The surface this binder covers is one face of a helix and the neighbouring loop and strand on the HicB-like antitoxin of toxin-antitoxin system domain-containing protein from Anaerolinea sp. The binder is a 70-residue minibinder. All structures and binding outcomes here come from computation, not from measurement.

Target sequence: MDAYTVILSPDPDSGGFAAIVPAMPGALTQGDDLAEALHNAAEVMSLWLEVAAERGQAPLAESPKLIADEVASVLEDRDAAGWDHEILLRMVTPEPDVVAA

Starting binder: SDEIQVLEIDEDGVLLDFKKYDASEFASVDDLLSFYEERLKPGATYQIVVVDEQGNWEVYEVDEETVLNN

This is the structural model for those sequences.
């Protein structure tokens, strides 16, 4: 199972994180802390891939350009919220099959 | 004109800075790379993407390996 970049955007009001997956449009989740957000990201990525496979689709080719564009979008959203630009980029492997591989 | 995107990322995956430039702000790719080599923070990496008007792109990286090998 390949790893993909996850952008983690902390919410300074709640202490939680939003998680965005640039290679998987629409794969959005969140967690109440970093560990939960990463776990939920792995889960949502697995679900996204399952649905995509049924539709004959694949994740976008992950490139520095794809990631830079999504970072820019996340920072625009943070500017609108009045938040700083401190975000995290982490490599996350989708959760191994909900049903044993 | 071409666009430059620069991400500064530390060893823990924290985005330290993100900047965009019009490519005309640098005389050359070498000048762009030198600018970031002089500003490199310990443990950080600059990922520099140069994008043309058609959306084609090239990537350059500046880190401690780059500086040490020069």
């Amino acid at each position: 199972m390949d790893a993909y970049t996850v952008i983690l955007s902390p919410d300074p009001d709640s202490g939680g994180f939003a998680a965005i997956v640039p290679a998987m449009p629409g794969a959005l989740t969140q967690g109440d802390d970093l560990a939960e957000a990463l776990h939920n990201a792995a889960e949502v990525m697995s679900l996204w891939l399952e649905v995509a496979a049924e539709r004959g689709q694949a994740p976008l080719a992950e490139s520095p350009k794809l990631i830079a564009d999504e970072v820019a979008s996340v920072l625009e959203d943070r500017d609108a919220a009045g938040w700083d630009h401190e975000i995290l980029l982490r490599m996350v492997t989708p959760e191994p099959d909900v049903v044993a591989a | 004109s071409d666009e430059i995107q620069v991400l500064e990322i530390d060893e823990d995956g924290v985005l330290l800075d993100f900047k965009k430039y019009d490519a005309s702000e640098f005389a050359s790719v070498d000048d762009l790379l030198s600018f970031y080599e002089e500003r490199l923070k310990p443990g950080a990496t600059y990922q520099i993407v140069v994008v043309d008007e058609q959306g084609n792109w090239e990537v350059y990286e500046v880190d401690e390996e780059t500086v040490l090998n020069n």

The binder's strands lie against the target helix, from P64 to L75, while a binder loop runs alongside target I87 to R90. Edits always name binder residues. Each mutant is built from and compared with the parent sequence, meaning the best design so far.

What do K19Q and Q47L do to the binder's predicted affinity? Nothing meaningful, and the parent sequence stays. Position 19, on the second strand, makes no lasting target contact as either residue. Q47, on the third, only grazes target P64, and leucine loses that touch, so little seems to be at stake.

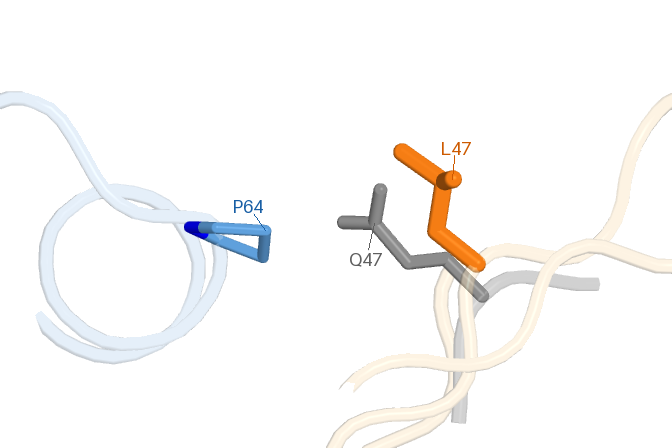
Q47L near target P64, with the old side chain gray, the new one orange and target residues blue. The close-ups each come from a single predicted structure, whose polar contacts are dashed; some don't hold up in repeat predictions, and the text doesn't count them.

Would the binder be expected to bind better or worse after G13V, V14I and L15V? Worse, and the edits are dropped. In the parent's loop, G13 and L15 form backbone hydrogen bonds with target L89 and I87, V14 rests on target L88, and L15 nestles against target L75 and I87. The mutant cannot be placed reliably, so its contacts are unknown. Replacing flexible glycine within a run of branched side chains may distort the loop.

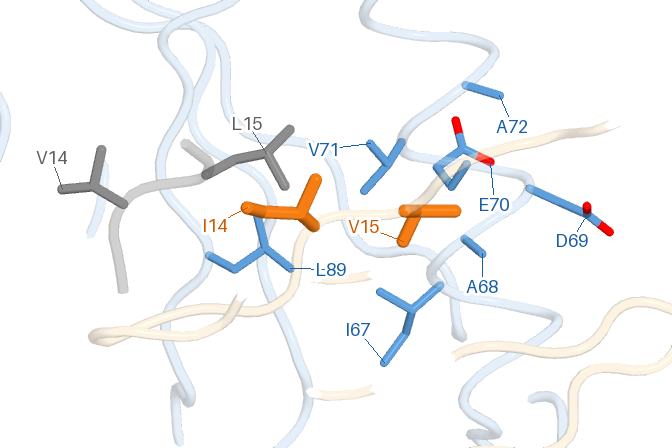
L15V and V14I overlaid on the parent's pose, with target residues including V71, A72 and L89.

Does the mutant with F18I, Q47V and W57D show enhanced predicted affinity? No, diminished, and it is set aside. Besides changing the peripheral Q47, it removes the F18 ring from target V71, A72 and L75, and the fourth-strand W57 ring from target S63, P64 and K65. No trustworthy binding arrangement emerges, plausibly because both ends of the helix lose broad nonpolar cover.

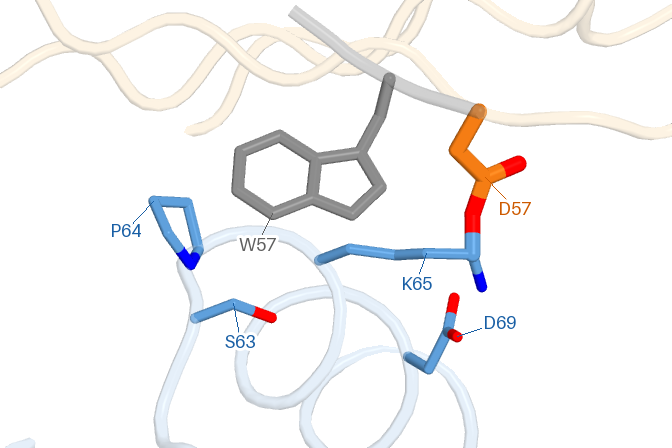
W57D beside target S63, P64, K65 and D69.

How do L15F and F18L affect modelled affinity? They lower it, so the parent sequence stands. Both original residues lean on target L75, and the mutant swaps them without finding a clear placement. The pair stays just as hydrophobic, which suggests that shape matters here.

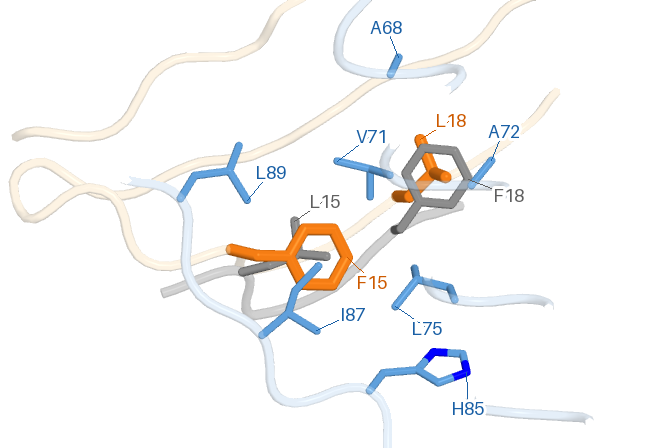
L15F and F18L among target V71, A72, L75 and I87.

Is binding predicted to be better or worse with K20E and W57F? Far better, and this becomes the parent sequence. F57 still lies against target S63 and K65, though it loses tryptophan's contact with P64. Position 20, on the second strand, stays off the target before and after its charge reversal. The contacts do not explain the gain, and neither edit can be credited alone.

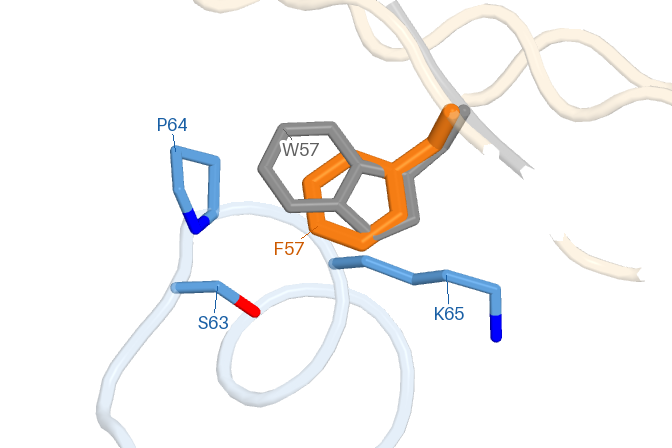
W57F beside target S63, P64 and K65.

Does the V14F and L15F mutant have higher computed affinity than its parent? No, far lower, and it is discarded. V14 had fitted against target L88, and L15 against L75 and I87, but the mutant's position is uncertain. Adjacent rings may be too bulky for a loop that must come close enough for backbone hydrogen bonding.

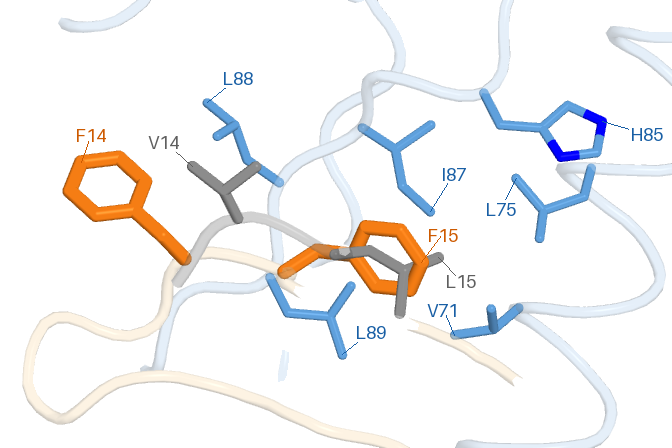
L15F and V14F near target L75, I87, L88 and L89.

What does V59Y do to predicted affinity? It raises it, and the edit is carried forward. On the fourth strand, tyrosine keeps valine's contact with target P64, and the binder's nearby F57 now reaches that proline too. Aromatic faces stack well on proline rings, so fuller coverage of P64 is a likely reason.

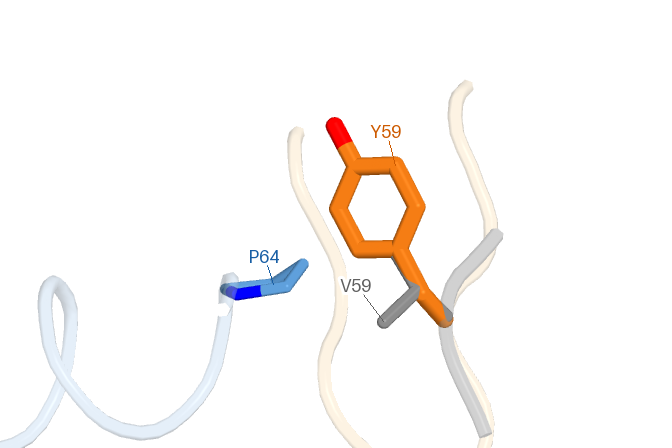
V59Y against target P64.

Should the binder bind better or worse after Q5K, D31E and F57W? Better, by prediction, and all three enter the parent sequence. On the first strand, K5 keeps glutamine's contact with target A68 and turns its hydrogen bond to target D69 into a salt bridge. The binder's L7, already on A68, also reaches target V71. W57 covers the same target S63, P64 and K65 as F57, and position 31, in the first helix, stays clear of the target. The charge pairing is a plausible contributor, but its effect is not isolated.

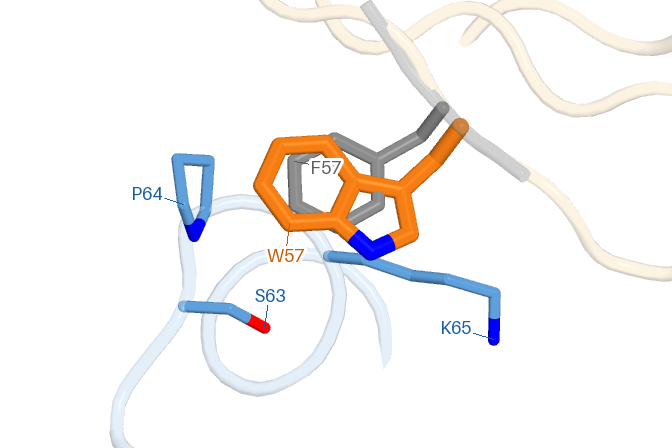
F57W beside target S63, P64 and K65.

Do L15V and F18M enhance modelled affinity? No, they greatly diminish it, and neither is kept. V15 retains the backbone bond and packing with target I87, but touches L89 in place of L75. M18 holds target V71 and A72, and trades L75 for A68. Both residues thus leave L75, and uncovering that hydrophobic side chain probably accounts for much of the loss.

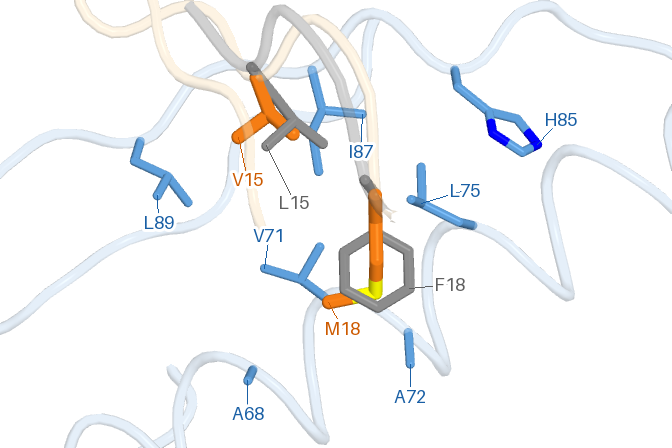
L15V and F18M among target A68, V71, A72, L75, I87 and L89.

What happens to predicted affinity with V51E? It holds steady, and valine stays. This third-strand position lies against target K65. Glutamate preserves that contact and adds a salt bridge to the lysine, but also brings negative charge close to target D69. Attraction and repulsion may roughly cancel.

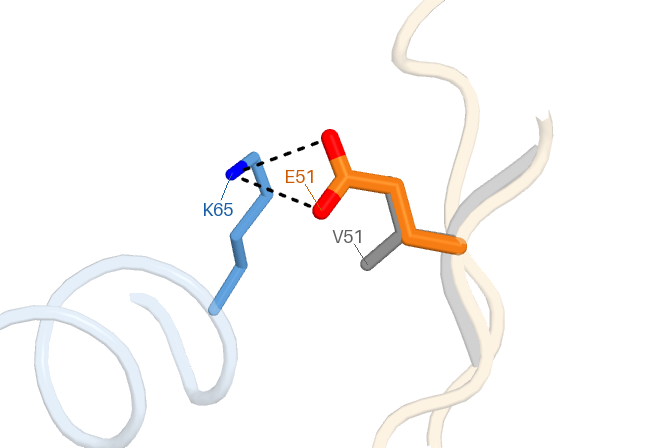
V51E beside target K65.

Would binding be expected to improve or worsen after V14T and V67L? Neither, it should be similar, so the parent sequence is unchanged. Threonine has nearly valine's shape and rests on target L88 in the same way, apparently with room for its hydroxyl. Binder position 67, in the second helix, is off the interface with either side chain.

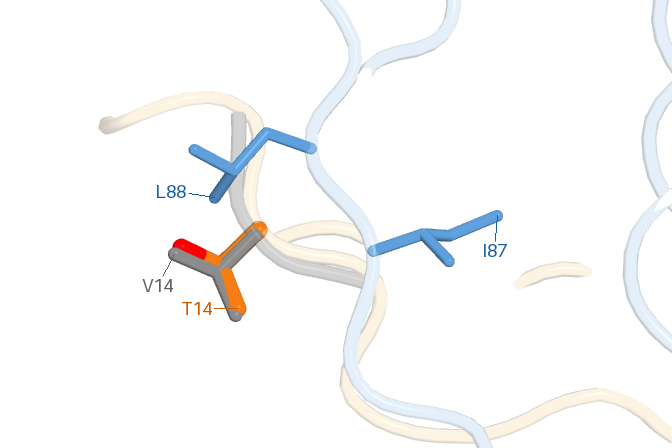
V14T beside target I87 and L88.

Does the mutant carrying K5A, V14A and Y59L show stronger predicted binding? No, weaker, and it is not retained. A5 loses the salt bridge to target D69 and only brushes A68. A14 skims target I87 and L88, where valine sat firmly on L88. L59 still meets target P64, but without an aromatic face. Any of these reductions could contribute.

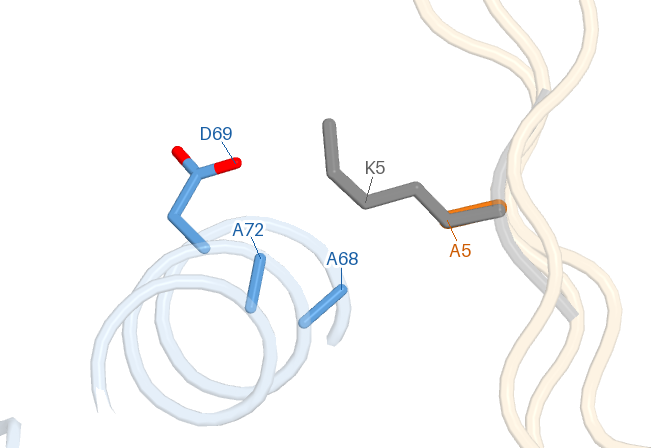
K5A near target A68, D69 and A72.

What do K5H and L15A do to computed affinity? They lower it sharply, and both are dropped. Histidine, usually uncharged, stays on target A68 without bridging to D69, and the binder's L7 slips off A68. A15 keeps its backbone bond and contact with target I87 but falls short of L75. As with valine at 15, the backbone bond survives while L75 is left behind, though the lost charge pair may share the blame.

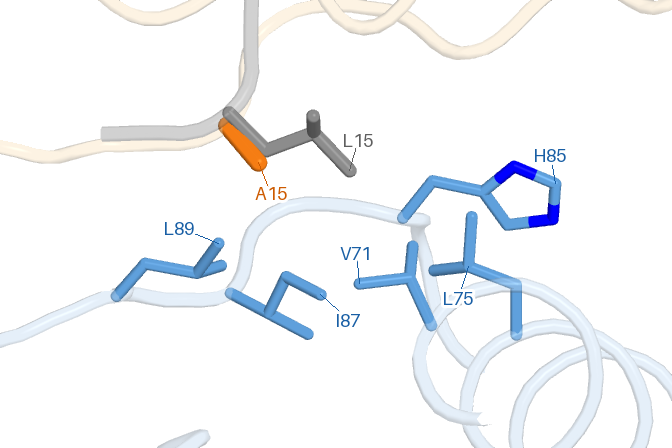
L15A among target V71, L75, I87 and L89.

Is the binder predicted to bind better or worse after K5P, G55A and W57E? Far worse, so the parent sequence remains. P5 touches target A68 but cannot pair with D69, and proline tends to disrupt strands. At 55, on the fourth strand, glycine's faint contact with target K65 disappears. E57 hydrogen-bonds to target S63 and the K65 backbone and still lies against K65, but leaves P64. These new polar bonds seem unable to make up for the combined losses.

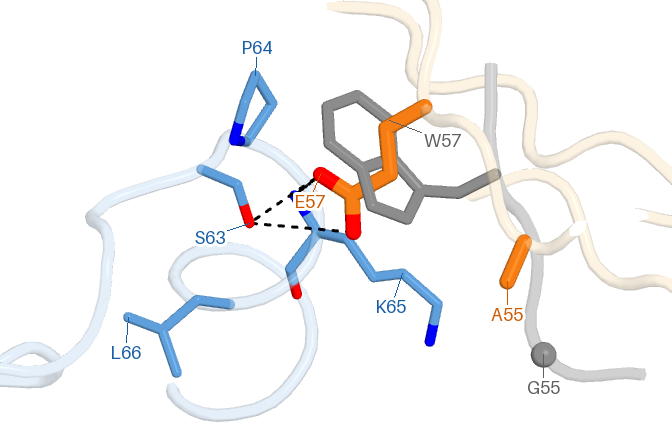
W57E and G55A near target S63, P64, K65 and L66.

Does the D12P, L15T and V49A mutant show enhanced modelled affinity? No, much diminished, and it is left behind. In the parent, loop residue D12 makes a backbone hydrogen bond with target R90, L15 reaches target L75 and I87, and third-strand V49 sits on target P64 and K65. The mutant has no dependable placement. Proline may constrain the loop, while the other edits remove nonpolar bulk.

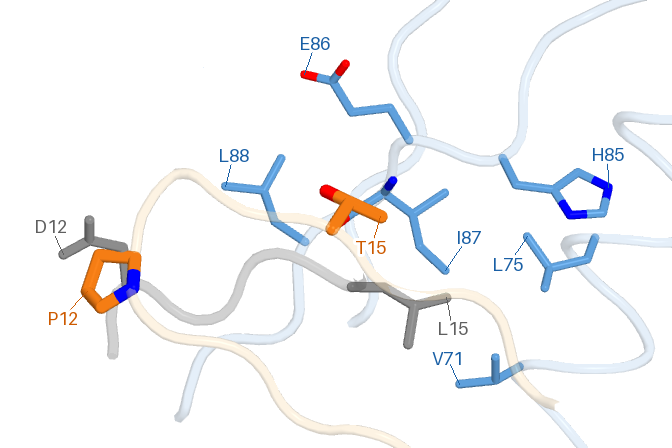
L15T and D12P overlaid on the parent's pose, with target residues including L75, I87 and L88.

How does predicted affinity respond to K41E, V49F and W57V? It falls steeply, and the edits are not kept. K41 is in a loop with no lasting target contact, whereas V49 and W57 both lie over target P64 and K65. Where the mutant would sit is unclear. A ring at 49 may crowd the helix, and valine at 57 probably covers too little of it.

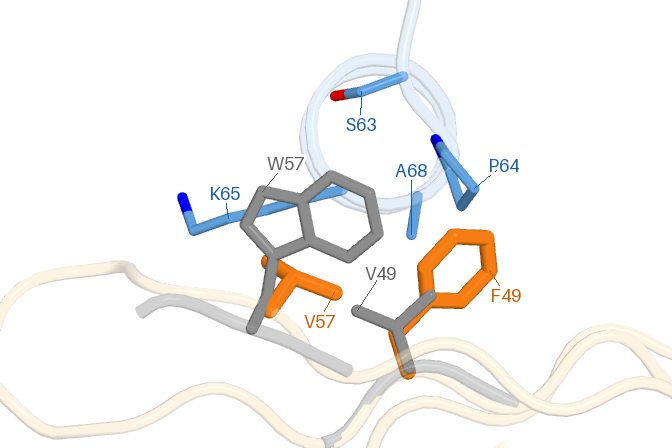
W57V and V49F overlaid on the parent's pose, with target S63, P64, K65 and A68.

The best design overall carries Q5K, K20E, D31E and V59Y, with tryptophan restored at 57. It is predicted to bind far better than the starting binder, through a confidently modelled interface.

Final binder: SDEIKVLEIDEDGVLLDFKEYDASEFASVDELLSFYEERLKPGATYQIVVVDEQGNWEYYEVDEETVLNN

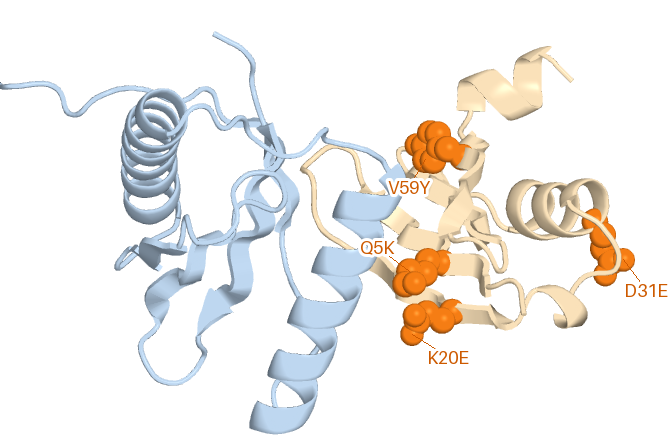
The final complex, with the target pale blue, the binder pale orange and side chains that differ from the start as orange spheres.

The predictions favor nonpolar cover at both ends of the target helix. Over target S63, P64 and K65, they favor aromatic binder residues, tryptophan or phenylalanine at 57 and tyrosine at 59, beside a compact V49. At the other end, they favor binder L15 and F18, which both reach target L75. In between, binder L7 covers target A68 and V71, and K5 complements target D69. Along target I87 to R90, the binder loop from D12 to L15 supplies backbone hydrogen bonds, with valine or threonine at 14 resting on target L88.

The predictions argue against shrinking or enlarging L15, replacing F18, giving up the ring at 57 or the positive charge at 5, and crowding or stiffening the loop, although each was tried only alongside other edits. An acid at binder position 51 brings no predicted gain, probably because target D69 sits so close to K65.